# Mutational analysis of a minibinder against a ribonuclease H-like protein

The target was a 14.7 kDa ribonuclease H-like protein from the Bacteroidota/Chlorobiota group, possibly represented here by a single domain. The site examined comprised helical surface, neighbouring loops and part of a strand.

Target sequence: MSRIKVYTDGASRGNPGESGIGIIIYNEDGSKLKSWNEYTGTLTNNQAEYRAFLKAIELIRELKLSHKISFVEFFADSQLLVKQMNLEYKVKDAGLKQLFLKAQKDVNSLRIPYKITHIERNLNKEADKLANQGIDNKNII

Starting minibinder, 67 residues: QEESFEDELYRLMAQRQQQRQAQGAPNGGLTPQELMALEDYPLDDSEAARQRRRQRSPEEYMRPFAN

In silico complex, binder last:
């Protein structure tokens, strides 16, 4: 049984703009369990942040197949996402509300205790690099 | 009346979520009933509807979904 640390970031080149997501997952001993980057198409900044969080839940579900996970610490540099998920901010935007409701459902479906913590951008550099790689690695002609 | 009904609803849900998380519960997020309450929260913004919401507690608002 292990505690894991999950870092997420959504990157957008414009608001809305070309977007990517980055996720990196560590075991509590600091070893890397998973990293992910992905191009998402056109999203707003906040939509990209939620899409990264949702992808992280999918990756955790996959890790459960081969790891016994006792606790999940989520880290994001989006204050809006963190405060909305912790119910400190209301979600008024209809599009973002649908992502928020799905995120609440999906994280609960893991059946693992968790917390979501805001961190400064300079502490989220690897997830940010992965998110930007998702955009940069789309097809180049 | 210094808090709106929506503000009290979010505060109650946040308190319940925090309690579940502090207990290490595997269902530390919003319950299905809480999710339904947020999905179904009326967008009727008339003054009459605002007054009706101010007359109900957040707990009463969520009770029909707990059946």

All structures and binding outcomes below were predicted by computation, and none was measured. Each design was built on and compared with the best so far, termed the template. The starting binder could not be placed reliably on the target.

## 1. Design A25T

According to the structural model, A25T left binding essentially unaffected. Neither alanine nor threonine at this loop position yielded a dependable complex, and the mutation was dropped.

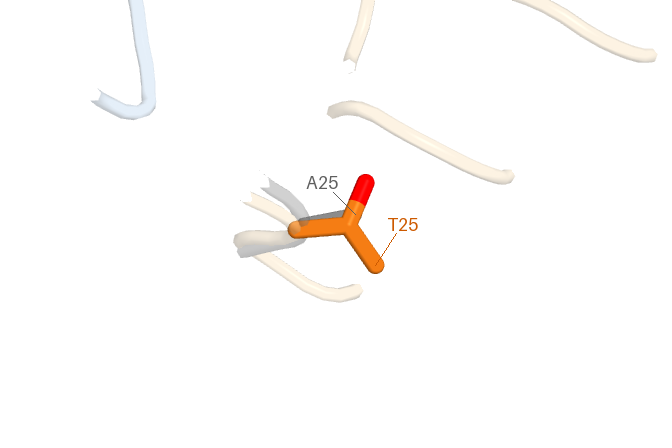
Close-up of A25T, with old side chains gray, new ones orange and target residues blue throughout, though none of the last lies near enough to appear here. Each close-up shows one of several predicted models, with close polar atoms joined by dashes; some don't hold up in repeat predictions, and the text doesn't count them.

## 2. Design S4D+D7W+G29L

Modeling suggested that, upon S4D+D7W+G29L, the binder lost affinity. These mutations, two in loops and D7W in helix 1, left the pose uncertain, so contacts offered no explanation. The template stood.

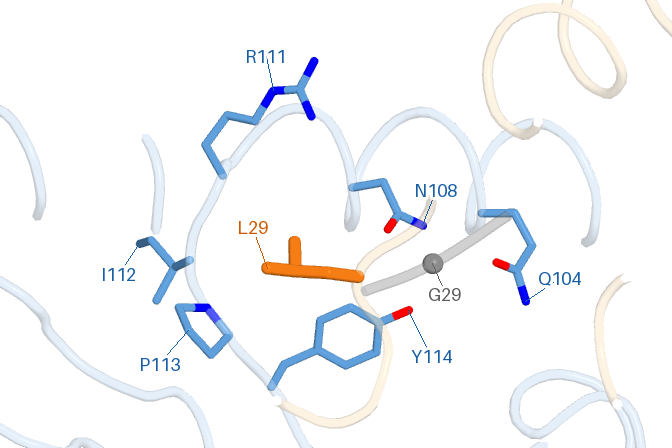
G29L with target Gln104, Asn108 and Arg111 to Tyr114.

## 3. Design P42L

For P42L, the model expected binding to rise. A well-defined complex emerged, in which Leu42 of binder helix 2 packed against target Lys97, Phe100 and Leu101 and hydrogen-bonded to Lys97 through its backbone. Leucine probably filled this largely nonpolar patch better than proline, and may also have steadied the helix. This design became the template.

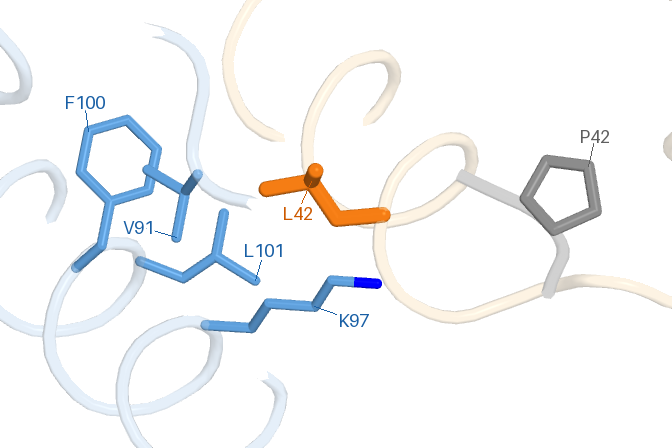
P42L with target Val91, Lys97, Phe100 and Leu101, the old binder superposed on the new pose.

## 4. Design L42E

It would seem from the prediction that L42E left affinity far lower. The defined pose vanished, and with it the contacts of binder Leu42. Glutamate also suits helices, so the likely fault was a charge placed against target Phe100 and Leu101. Leucine was retained.

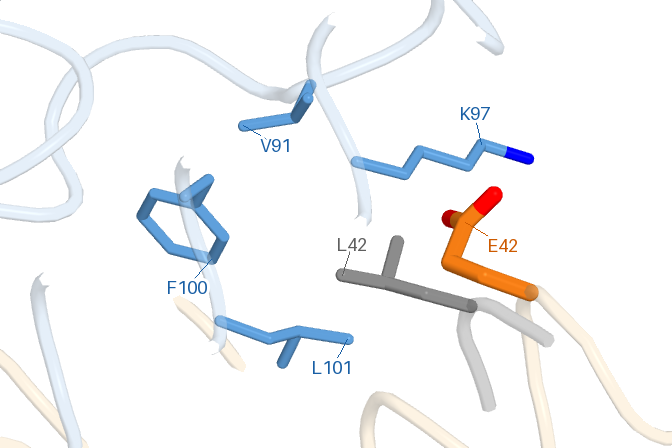
L42E superposed on the earlier pose, with target Val91, Lys97, Phe100 and Leu101.

## 5. Design A14G+N27L+L30S

For A14G+N27L+L30S, the computed verdict was unfavorable. The binder could no longer be placed with confidence. In the template, Ala14 and Asn27 had only grazed the target, whereas loop residue Leu30 had packed against target Leu87 and Gln104. Losing that nonpolar side chain, or loosening helix 1 with glycine, could have been responsible. The mutations were discarded.

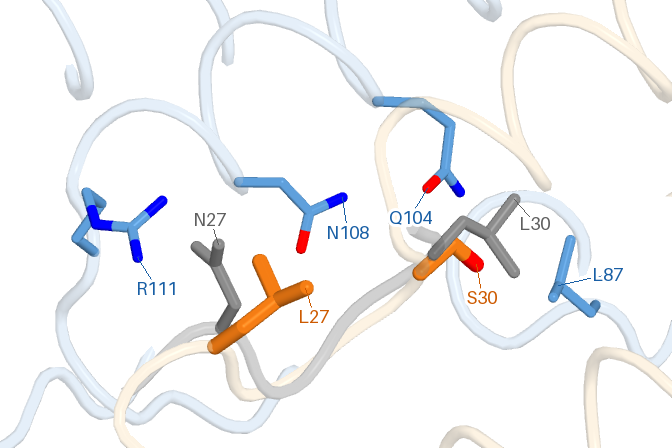
L30S and N27L with target Leu87, Gln104, Asn108 and Arg111.

## 6. Design M13L+Q51E+P64T

Predicted engagement of the target by the M13L+Q51E+P64T variant intensified greatly. The contacts did not explain this. Binder position 13 still only brushed target Leu87, positions 51 and 64 in helices 3 and 4 made no lasting contact, and binder Leu38 even lost its packing on target Leu101. All three mutations entered the template.

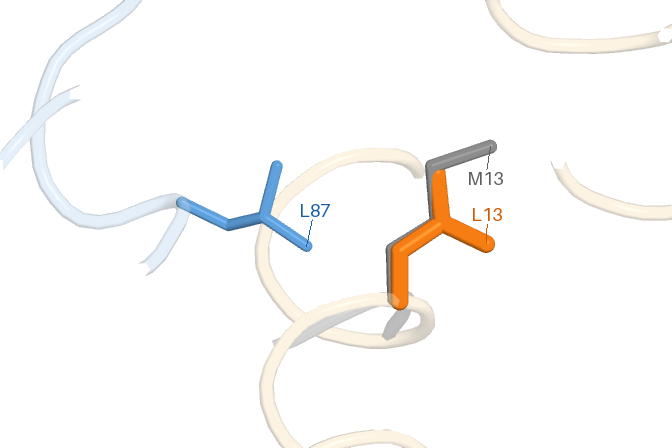
M13L beside target Leu87.

## 7. Design Q17E+G24E+L43I

According to the model, Q17E+G24E+L43I sharply decreased binding. Binder position 17 lost its light contacts with target Met85, Asn86 and Gln104, while Ile43 kept target Leu101 but lost Gln98. Binder Glu24 reached target Arg3 and Phe71, and binder Glu6 gained a salt bridge to target Lys90. These additions evidently did not compensate, and the template was kept.

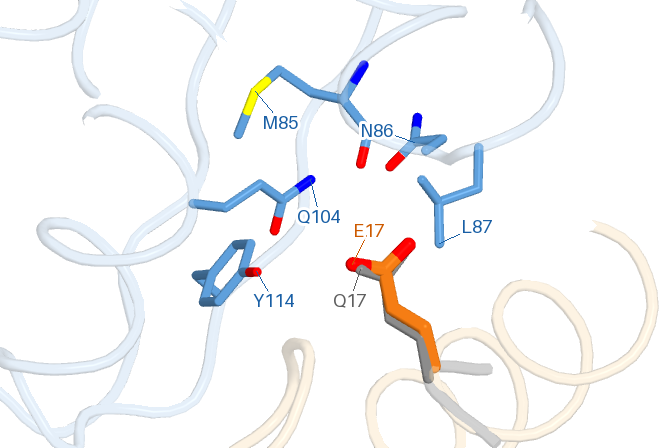
Q17E with target Met85, Asn86, Leu87, Gln104 and Tyr114.

## 8. Design D7E+A25K+L42I

Modeling suggested that, upon D7E+A25K+L42I, the binder roughly retained its affinity. Binder Ile42 covered the same three target residues as leucine, suggesting tolerance for a similar hydrophobe, though without the backbone hydrogen bond. Position 25 still skimmed target Pro113. Binder Glu7 lost the salt bridge to target Lys90, and binder Tyr10 its hydrogen bond to target Val91. The design was not adopted.

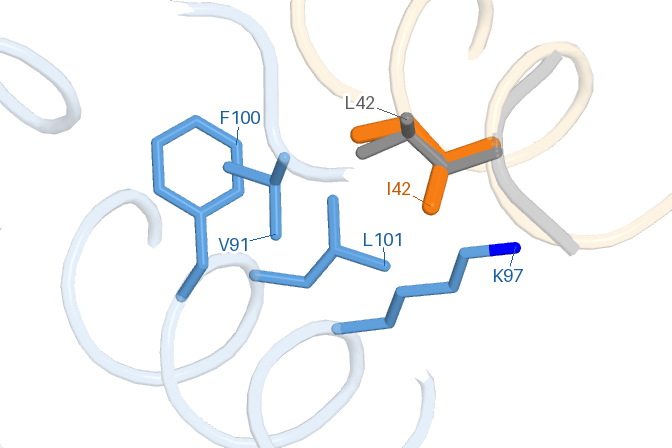
L42I with target Val91, Lys97, Phe100 and Leu101.

## 9. Design L12V+D40V

For L12V+D40V, binding was expected to rise. Neither position, in helices 1 and 2 respectively, touched the target consistently before or after. However, binder Gln17 now packed on target Leu87, and binder Leu43 on target Lys97, perhaps because the helices had settled differently. The pair was carried forward.

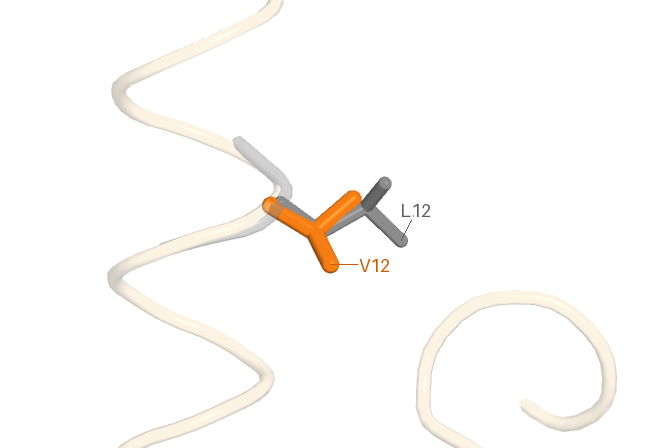
L12V, with no target residue near enough to be drawn.

## 10. Design E6T+Q17N+L30N

E6T+Q17N+L30N appeared to leave modelled affinity much lower. Uncharged Thr6 of the binder could not keep the salt bridges to target Lys90 and Lys92. The shorter Asn17 lost both the hydrogen bond to the target's Met85 backbone and the packing on Leu87. Asn30 kept its backbone bond to target Asn108 but also left Leu87. Any of these losses might have mattered, and the design was rejected.

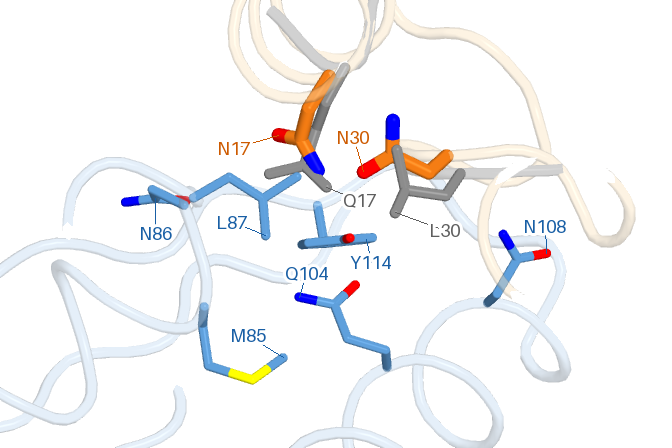
Q17N and L30N with target Met85, Asn86, Leu87, Gln104, Asn108 and Tyr114.

## 11. Design G28L+G29S+L30P

The predicted verdict on G28L+G29S+L30P was strongly unfavorable. Binder Ser29 hydrogen-bonded to target Asn108 and Tyr114, and binder Leu35 gained packing on Asn108, but Leu28 drew away and Pro30 made only glancing contacts. Binder Pro26 lost its backbone bond to target Ile112, and binder Gln17 its hold on target Met85 and Leu87. Replacing two flexible glycines and adding proline probably reshaped the loop. The template was unchanged.

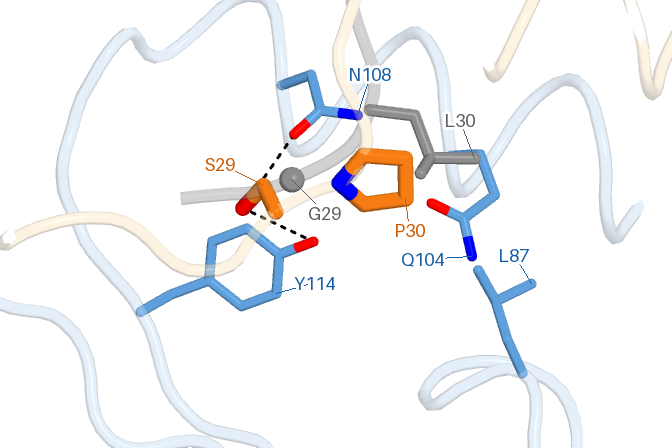
L30P and G29S with target Leu87, Gln104, Asn108 and Tyr114.

## 12. Design L30E+L38F

Computed engagement by the L30E+L38F variant waned. Binder Glu30 gave up both target Leu87 and Asn108, consistent with a charge being ill suited to a nonpolar contact. The larger Phe38 added target Leu87 to its existing Phe100 contact, and binder Gln21 packed on target Tyr114, apparently without making up the loss. Neither mutation was kept.

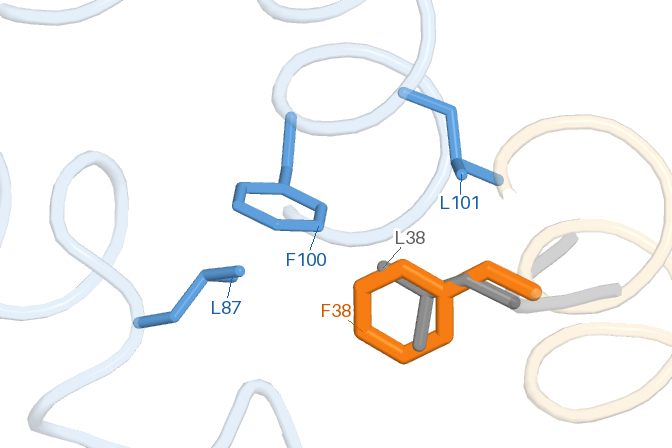
L38F with target Leu87, Phe100 and Leu101.

## 13. Design A14S+P26S+E39D

According to the model, A14S+P26S+E39D greatly decreased binding. No reliable pose remained. In the template, binder Ala14 had packed on target Leu87, Glu39 had lain against target Leu101, and Pro26 had shared a backbone hydrogen bond with target Ile112. Added polarity, shorter reach or a looser loop could each have contributed. The design was set aside.

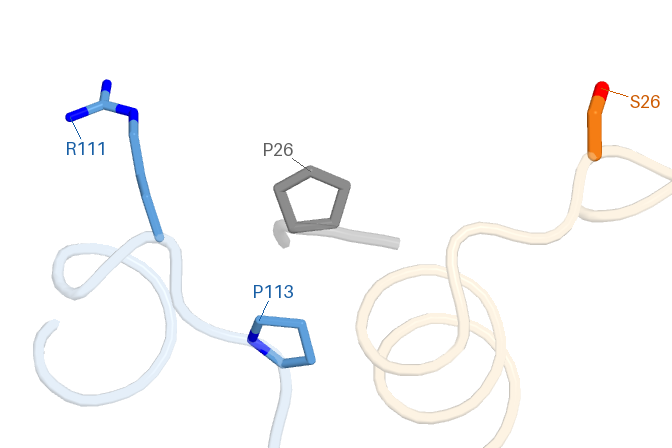
P26S superposed on the earlier pose, with target Arg111 and Pro113.

## 14. Design L13F+A25E

Modeling suggested that L13F+A25E cost the binder affinity. Binder positions 13 and 25 remained marginal to target Leu87 and Pro113, respectively, so the contacts revealed no cause. The template stood.

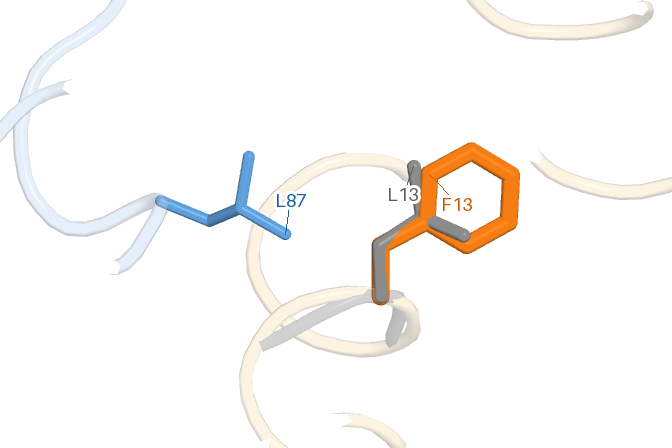
L13F beside target Leu87.

## 15. Design P32E+M36R+A48E

For P32E+M36R+A48E, the model expected binding to rise. None of these positions in helices 2 and 3 made steady target contact before or after. Charged residues may have suited the binder's exposed surface, but the contacts could not establish this. The design became the template.

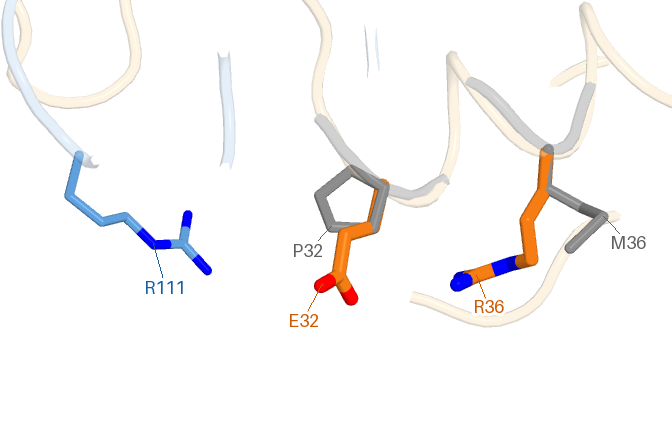
P32E and M36R with target Arg111.

## 16. Design Y10F+L38P+L42V

Y10F+L38P+L42V seemed to leave predicted affinity far lower. The pose again became uncertain. Binder Phe10 lacked the hydroxyl that had presumably bonded to the target's Val91 backbone, Pro38 probably disrupted helix 2 where it met target Phe100, and Val42 offered less nonpolar surface than leucine. Their effects could not be separated, and all were discarded.

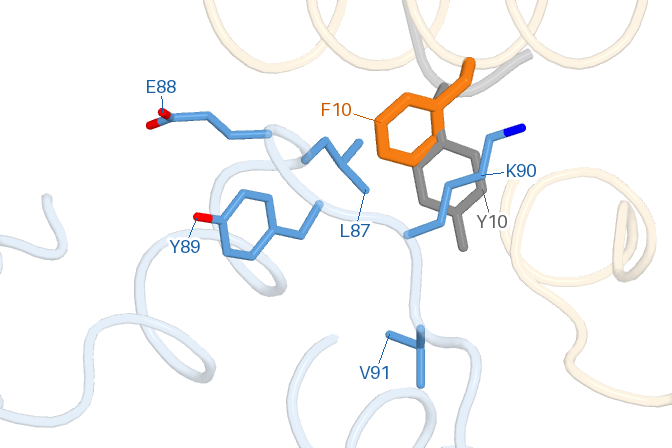
Y10F with target Leu87, Glu88, Tyr89, Lys90 and Val91.

## Requirements of the target

Design 15 was the best overall, with a confidently modelled interface and far better predicted binding than the starting binder. It carried L12V+M13L+P32E+M36R+D40V+P42L+A48E+Q51E+P64T.

Final sequence: QEESFEDELYRVLAQRQQQRQAQGAPNGGLTEQELRALEVYLLDDSEEARERRRQRSPEEYMRTFAN

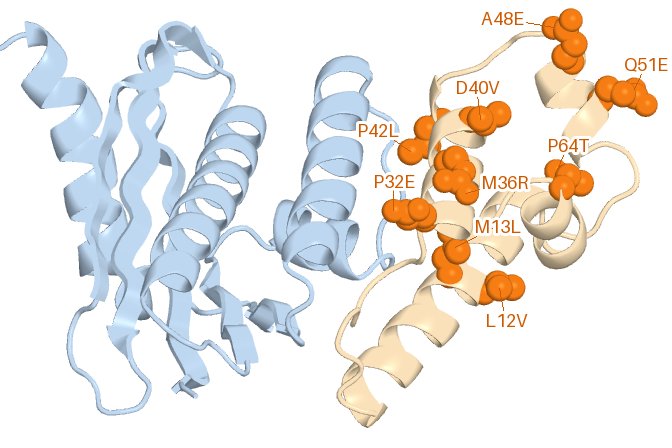
The final complex, with the target pale blue, the binder pale orange and side chains that differ from the start as orange spheres.

The predictions most clearly favored a sizeable aliphatic residue at binder position 42, facing target Lys97, Phe100 and Leu101. Leucine served best, isoleucine seemed tolerable, and proline and glutamate fared poorly. Binder Leu35, Leu38, Glu39 and Leu43 extended this helical face across target Gln104, Phe100, Leu101 and Gln98.

Evidence elsewhere came from combined mutations and was less decisive. The models favored covering target Leu87 with binder Tyr10, Ala14, Gln17 and Leu30, and meeting target Lys90 with acidic Glu6 and Asp7, the former also reaching Lys92. Binder Tyr10, Gln17 and Gln21 supplied hydrogen bonds to the target backbone at Val91, Met85 and Tyr114, respectively. In the binder loop, Pro26 bonded through its backbone to target Ile112, as did Gly29 and Leu30 to target Asn108.

The predictions argued against polar residues or proline at binder position 30, against shortening interface side chains, and against disturbing the glycine-rich loop or the middle of helix 2. Several predicted gains arose from mutations with little or no target contact, so positions outside the interface also merited attention.